Researcher: How does a small protein grip a surface where greasy helical side chains lie beside charged loops? The target is a ribosomal protein S18 acetylase RimI-like enzyme from Hyphomicrobiales, and the binder is a 65-residue minibinder.

Target: MSVTIRPARASEIGRLQDIERAAAIRFRDVGLDALAEGEPNDAAFIHSLMQHGEVLGAESEGALVGFVLAGRLDDALHIYEISVAPTHGGRGIGGALLDAIADRAHDRGMGALTLSTFADVPWNAPFYARRRFALVEESAWTPAFFVLRSLERAAGLPLERRIFMRKELS

Starting binder: DYYYFLIYLLERKKKKGEIMKGVLEDLARHYPQFREKLEKAIERIDRGEFDDEDFAELLEEIRNR

A model of the two together, with the target as the first chain:
């Protein structure tokens, strides 16, 4: 199966939100029902990332089946969302999106990727750990991470299950 | 600009001031050398005297310590 990674178009924001909703359903399997039923990233934020950050889509047979949202945070490119449509899961598309966003970070002169994820969800931290993302200990958090944590708290996320991870791109 | 997307996300929150104060409180515990400055910033938030530029500048100062 052939997949092309390319910048997503503003006209495709609704499709990205649909993919995010569909991909989130699996969170019911790990006791995160509110997340499975929650709202995707809002269109205005996605659009701002298209203008000032990176929004890449994975296209298969003429339709997007996955995407990644990223933007500068500190000296790194922070991944705000990465989702693959369940109909196309298990085909390496998530890894292809990570490879593409790493290339974008390199082109921007950024030496790392960062993200926030669930420590105990198989398609979250374990997936990133296999791709050389490492836990960022709280002692190493930047002020930006404290802002992100507070935003997650305000969103009602179960903080005890959340971690930050970083991948060096040297 | 290092904090553009964070400020963007905060602007969309009804509880922006509360979130900002929570951040500054956490930072004061984590960076004791900035405690006095952070506590004064919290007081300025309560008085409506602390804007997004002030917040970004404080984050940058702490990051570059």
């Amino acid at each position: 199966m052939s997949v092309t990674i390319r910048p997503a178009r503003a006209s495709e924001i609704g499709r990205l939100q649909d993919i995010e909703r569909a991909a989130a359903i699996r969170f019911r399997d790990v006791g995160l029902d509110a997340l499975a039923e929650g709202e995707p990233n809002d269109a205005a934020f996605i659009h701002s990332l298209m203008q000032h950050g990176e929004v890449l889509g994975a296209e298969s047979e003429g339709a997007l089946v996955g995407f990644v949202l990223a933007g500068r945070l500190d000296d790194a490119l922070h991944i705000y969302e990465i989702s693959v449509a369940p109909t196309h899961g298990g085909r390496g598309i998530g890894g292809a999106l990570l490879d593409a966003i790493a290339d974008r970070a390199h082109d921007r002169g950024m030496g790392a990727l960062t993200l926030s994820t669930f420590a105990d969800v198989p398609w979250n931290a374990p997936f990133y750990a296999r791709r050389r993302f490492a836990l960022v200990e709280e002692s190493a958090w930047t002020p930006a991470f404290f802002v992100l944590r507070s935003l997650e708290r305000a969103a009602g996320l179960p903080l005890e299950r959340r971690i930050f991870m970083r991948k060096e791109l040297s | 600009d290092y904090y553009y997307f964070l400020i963007y996300l905060l602007e969309r929150k009804k509880k922006k001031g509360e979130i900002m104060k929570g951040v500054l409180e956490d930072l004061a515990r984590h960076y004791p050398q900035f405690r006095e400055k952070l506590e004064k910033a919290i007081e300025r938030i309560d008085r409506g005297e602390f804007d997004d530029e002030d917040f970004a500048e404080l984050l940058e100062e702490i990051r570059n310590r």

Modeller: It has to cover nonpolar surface without leaving buried polar groups unpaired. All structures and outcomes here are computed rather than measured, and may be mistaken. Positions refer to the binder, while residues written like D42 belong to the target. Each mutant is compared with the baseline, the best design so far.

Researcher: Position 12 forms a salt bridge with D42, and position 63 touches D74 and P143. How do R to K at position 12 and R to Y at position 63 affect the bound state?

Modeller: It is predicted to be stabilised, and both swaps enter the baseline. The lysine only grazes D42, but the tyrosine adds contact with T142 and hydrogen bonds to D75. Those bonds may explain the gain, though neither swap is tested alone.

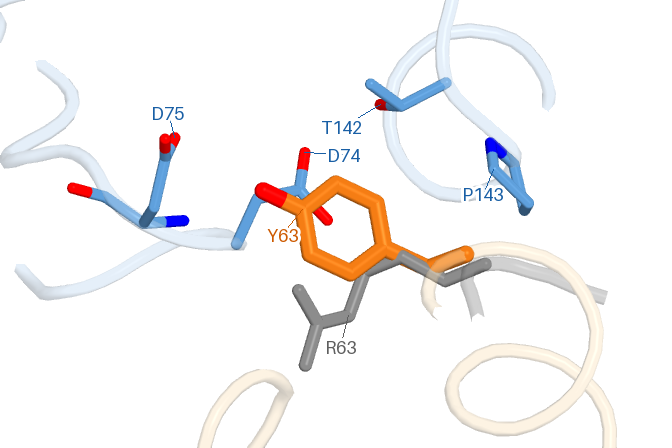
R to Y at position 63, with the old side chain gray, the new one orange, and target D74, D75, T142 and P143 blue. Throughout, dashed lines are the polar contacts of just the one model drawn; a bond that most other predictions lack is treated as absent in the text.

Researcher: Position 2, in a loop, rests against R72 and D74. Would Y to E at position 2 disrupt binding, together with Y to R at position 63, which removes D75's partner?

Modeller: No, predicted binding looks undisturbed, and the baseline stays. The arginine touches only P143, while the glutamate bonds to the backbone of D74 despite their like charges. Gains and losses may cancel.

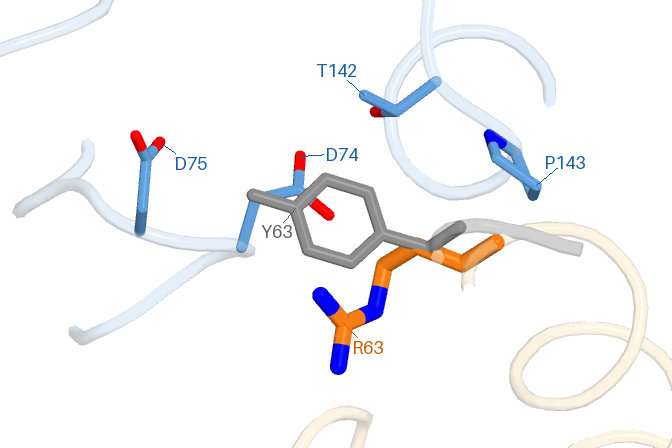
Y to R at position 63, beside target D74, D75, T142 and P143.

Researcher: Take Y to F at position 2, again by R72 and D74, with I to E at position 19, which touches A154. Does this mutant bind more tightly?

Modeller: No, predicted binding is far weaker. The phenylalanine adds L73 and the glutamate bonds to S150, but position 3 loses its hydrogen bond to D74. A charge replacing a nonpolar contact may be costly, though either swap could be responsible.

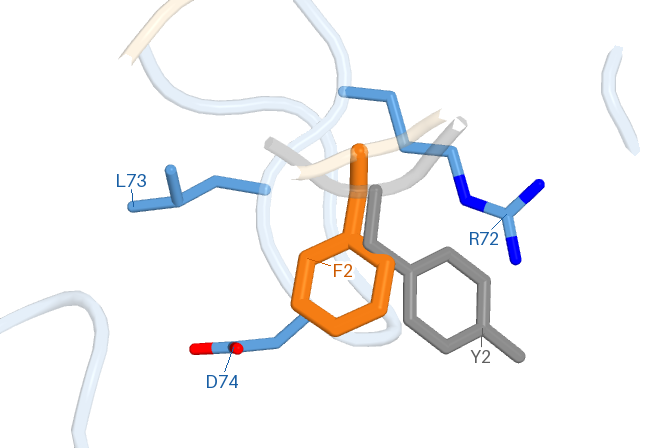
Y to F at position 2, beside target R72, L73 and D74.

Researcher: In the first helix, position 5 nestles among residues including F45, L49, H52 and Y80, and position 8 bonds to the backbone of A44 and F45. Could F to S at position 5 with Y to K at position 8 boost binding?

Modeller: No, it is expected to stay level. The lysine makes little contact, but the serine bonds to Y80 and position 4 to H52, perhaps compensating for the lost rings.

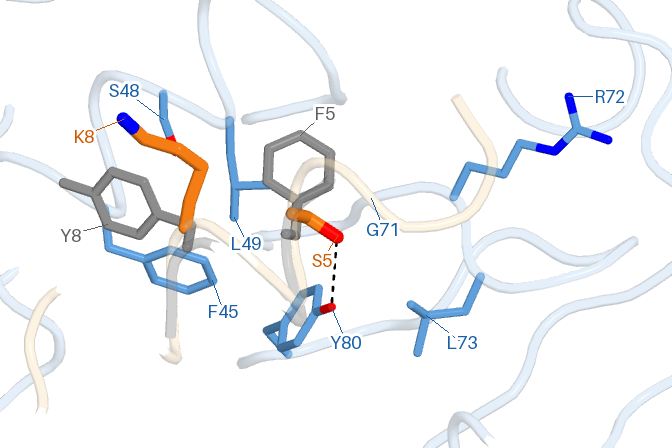
F to S at position 5 and Y to K at position 8, with target residues including F45, S48, L49 and Y80.

Researcher: Position 13 touches L151, while position 31 meets P143 and bonds to the backbone of W141. Do the loop swaps K to F at position 13 and Y to V at position 31 reduce affinity?

Modeller: No, computed affinity seems steady. The phenylalanine reaches L151 and A154, possibly offsetting the valine's lack of lasting contact.

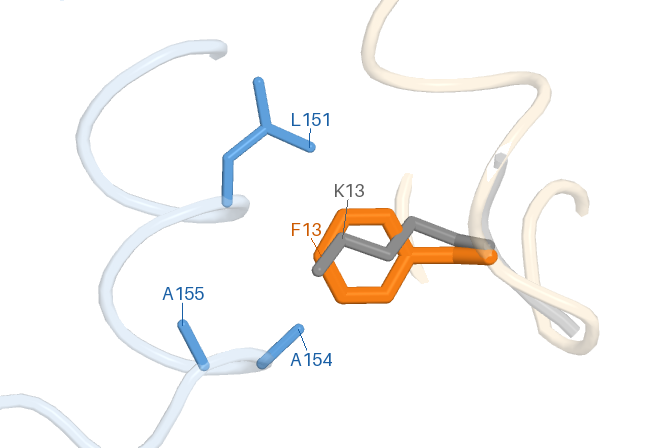
K to F at position 13, beside target L151, A154 and A155.

Researcher: Position 4 touches H52, and position 6 sits among L73, A144, V147 and L148. What do Y to F at position 4 and L to K at position 6 do to the bound state?

Modeller: The modelled complex is greatly destabilised. Neither new residue keeps a steady contact, and position 5 loses some packing. The likeliest cause is a charged lysine facing a hydrophobic patch, though the pairing leaves that unproven.

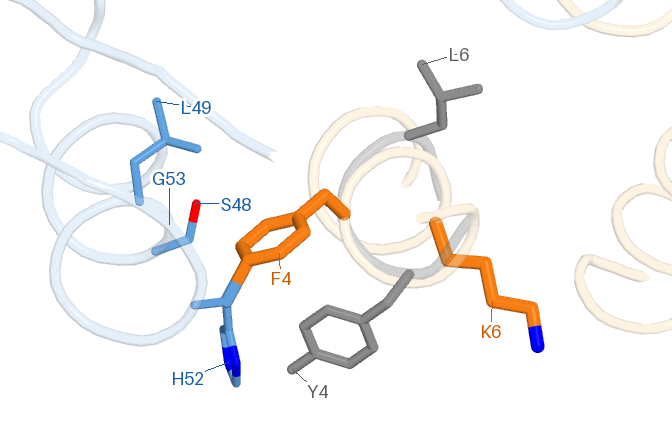
L to K at position 6 and Y to F at position 4, with the old binder laid onto the new pose, near target S48, L49, H52 and G53.

Researcher: In the second helix, position 23 lies against F146 and V147. Would V to M at position 23 disrupt binding?

Modeller: Yes, severely, in the prediction. Methionine leaves F146 and extends toward S150 and L151, while position 10 loses V147 and position 26 loses F146. The longer chain seems to unsettle packing that compact valine allows.

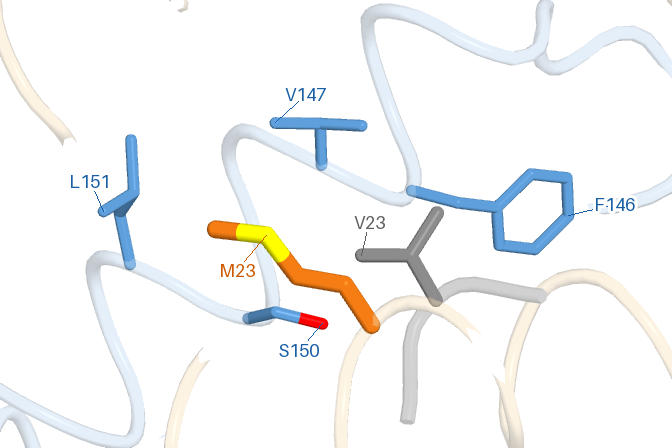
V to M at position 23, beside target F146, V147, S150 and L151.

Researcher: Position 53, in the fourth helix, has no regular target partner. Does E to D at position 53 tighten binding?

Modeller: No, predicted binding is essentially unchanged. Aspartate keeps the charge and also stays clear of the target, which probably explains why.

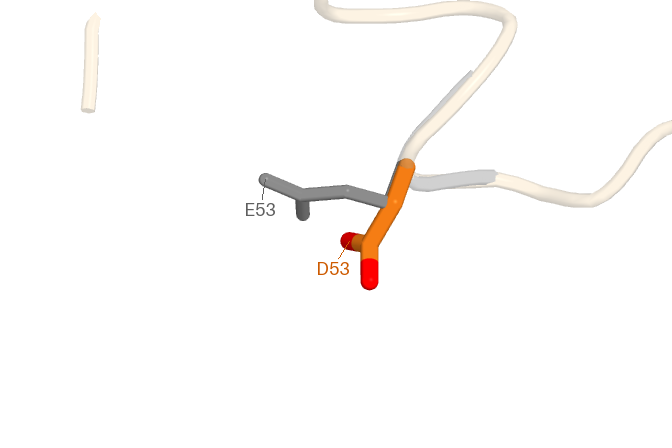
E to D at position 53, with no target residue close enough to draw.

Researcher: Could V to M at position 23 boost binding alongside Y to W at position 31? The valine touches F146 and V147, the tyrosine W141 and P143.

Modeller: No, binding is expected to fall. Tryptophan covers T142, P143 and F146 but drops the W141 bond, and methionine again leaves F146. The loss is smaller than with methionine alone, so the larger ring may partly compensate.

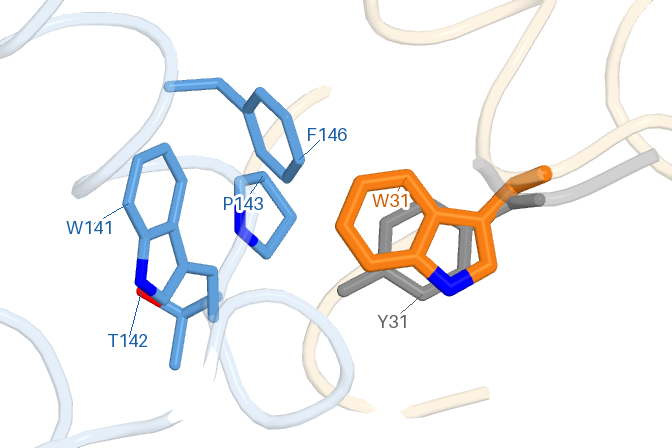
Y to W at position 31, beside target W141, T142, P143 and F146.

Researcher: Does Y to P at position 2, replacing the ring against R72 and D74, reduce affinity?

Modeller: No, predicted affinity increases, and this becomes the baseline. Proline keeps both contacts and gains a backbone-to-backbone hydrogen bond with D74, against which position 3 now also settles. Its rigid ring may hold the loop in a suitable shape.

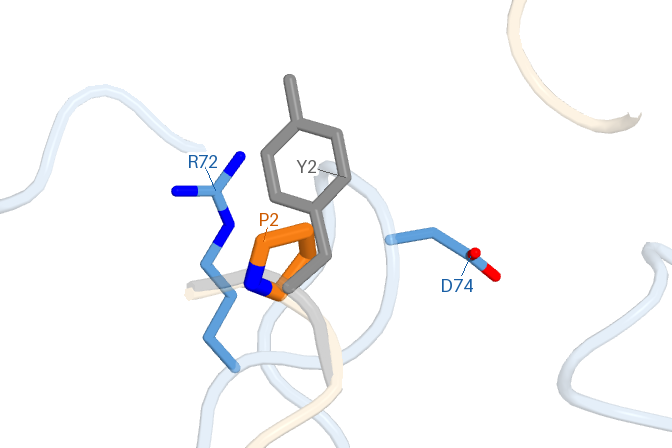
Y to P at position 2, beside target R72 and D74.

Researcher: Position 27 contacts P143 and F146. How would you characterise the effect of L to I at position 27?

Modeller: The modelled bound state is about as stable as before. Isoleucine keeps both partners, probably because it is similarly sized and nonpolar. The baseline keeps leucine.

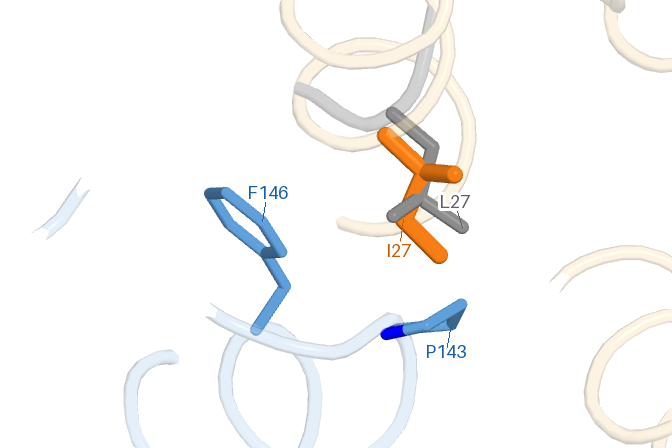
L to I at position 27, beside target P143 and F146.

Researcher: Position 26 also leans on F146. Would D to M at position 26 disrupt binding?

Modeller: No, computed binding looks undisturbed. Methionine touches the same ring, suggesting this contact needs no charge.

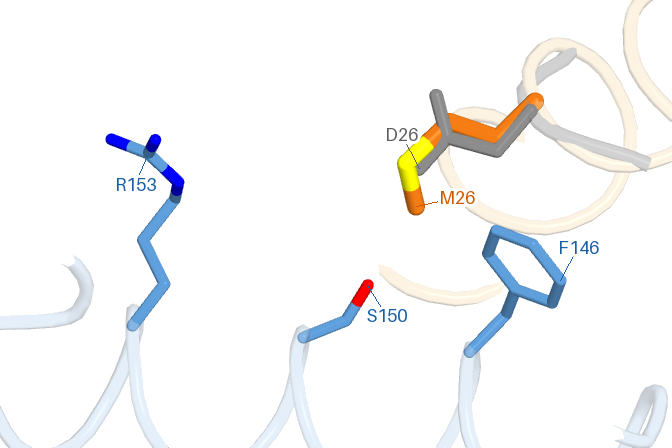
D to M at position 26, beside target F146, S150 and R153.

Researcher: Consider K to S at position 13, which touches L151, with Y to T at position 31, which engages W141 and P143. Is binding tighter?

Modeller: No, it is predicted to be much the same. Serine only brushes L151 and threonine makes no lasting contact, while position 30 gains a bond to the backbone of E138. Neither original side chain seems essential.

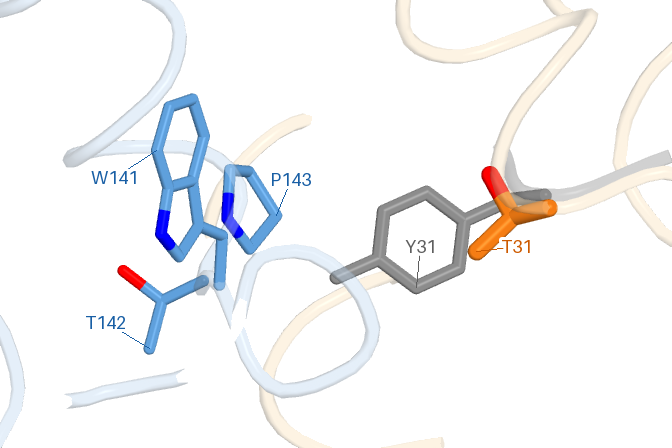
Y to T at position 31, beside target W141, T142 and P143.

Researcher: Position 19 now just skims S150 and A154, and position 59 sits against P143 and V147. Could I to Y at position 19 with L to Y at position 59 boost binding?

Modeller: No, a large drop is predicted. Position 19 touches A154, and position 59 bonds to D74 and the backbone of A144 but leaves V147. Meanwhile position 3 loses D74 and position 2 loses R72. The added bulk may displace that loop, though neither swap is isolated.

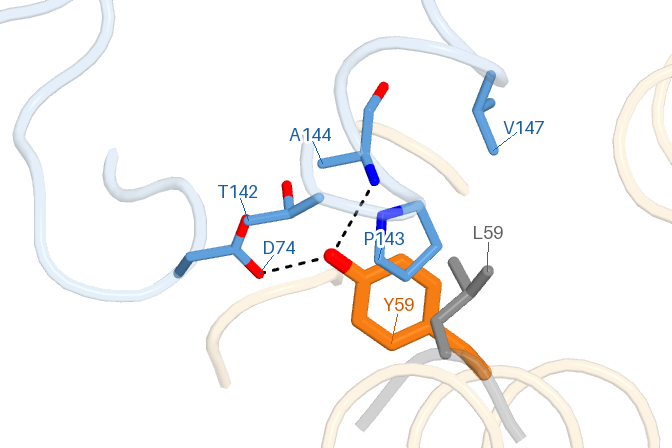
L to Y at position 59, beside target D74, T142, P143, A144 and V147.

Researcher: Position 8 touches F45 and S48 and bonds to the backbone of A44 and F45. Does Y to I at position 8 reduce affinity?

Modeller: No, modelled affinity seems steady. Isoleucine retains only F45, and position 19 regains A154. The tyrosine's hydrogen bonds appear dispensable.

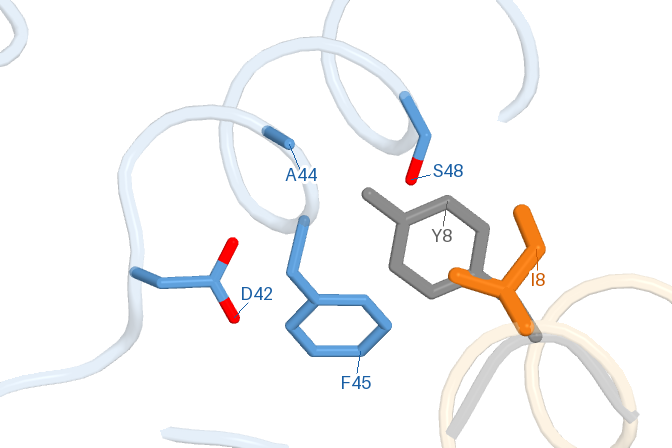
Y to I at position 8, beside target D42, A44, F45 and S48.

Researcher: How is the bound state affected by F to T at position 5, amid F45, L49, H52 and Y80, with I to H at position 19, loosely beside S150 and A154?

Modeller: It is predicted to be destabilised. Threonine keeps F45, L49 and Y80, and histidine bonds to S150 and touches L151, but positions 23 and 26 lose F146. Since serine is tolerated at position 5 in another pairing, histidine shifting the second helix is a plausible, unproven cause.

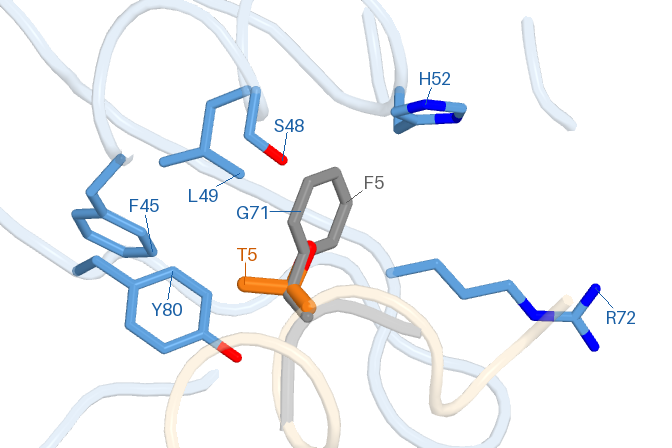
F to T at position 5, with target residues including F45, L49, H52 and Y80.

Researcher: Which design comes out best overall?

Modeller: The one carrying Y to P at position 2, R to K at position 12 and R to Y at position 63. It is predicted to bind far better than the start, with a confidently modelled interface.

Final binder: DPYYFLIYLLEKKKKKGEIMKGVLEDLARHYPQFREKLEKAIERIDRGEFDDEDFAELLEEIYNR

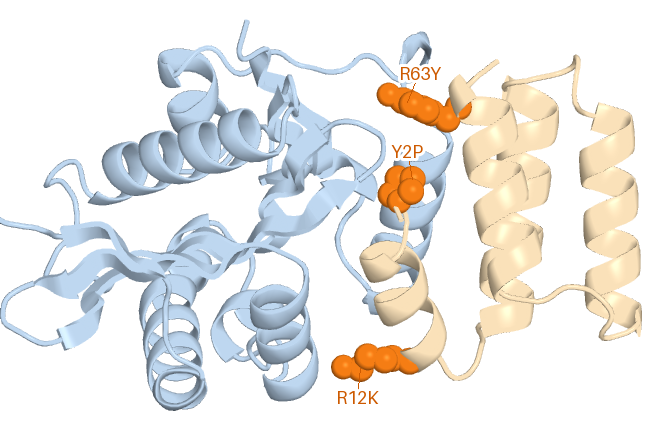
The whole final complex, with the target pale blue, the binder pale orange, and side chains that differ from the start as orange spheres.

Researcher: What does this target want from a binder?

Modeller: The predictions favor aliphatic side chains around V147: leucine at positions 6 and 59 and compact valine at position 23, with isoleucine nearby at position 19. Of these, only the valine is supported by a single swap. At the D74 and D75 loop, they favor proline at position 2 and, less certainly, tyrosine at position 63. Phenylalanine at position 5 makes broad contact but may be replaceable, and positions 8, 13, 26, 27, 31 and 53 tolerate some change.

They argue against methionine at position 23 and, from paired swaps, against charge at position 6, polar or aromatic residues at position 19, and a bulky ring at position 59. New hydrogen bonds seem a poor trade when they disturb the packing around F146 and V147.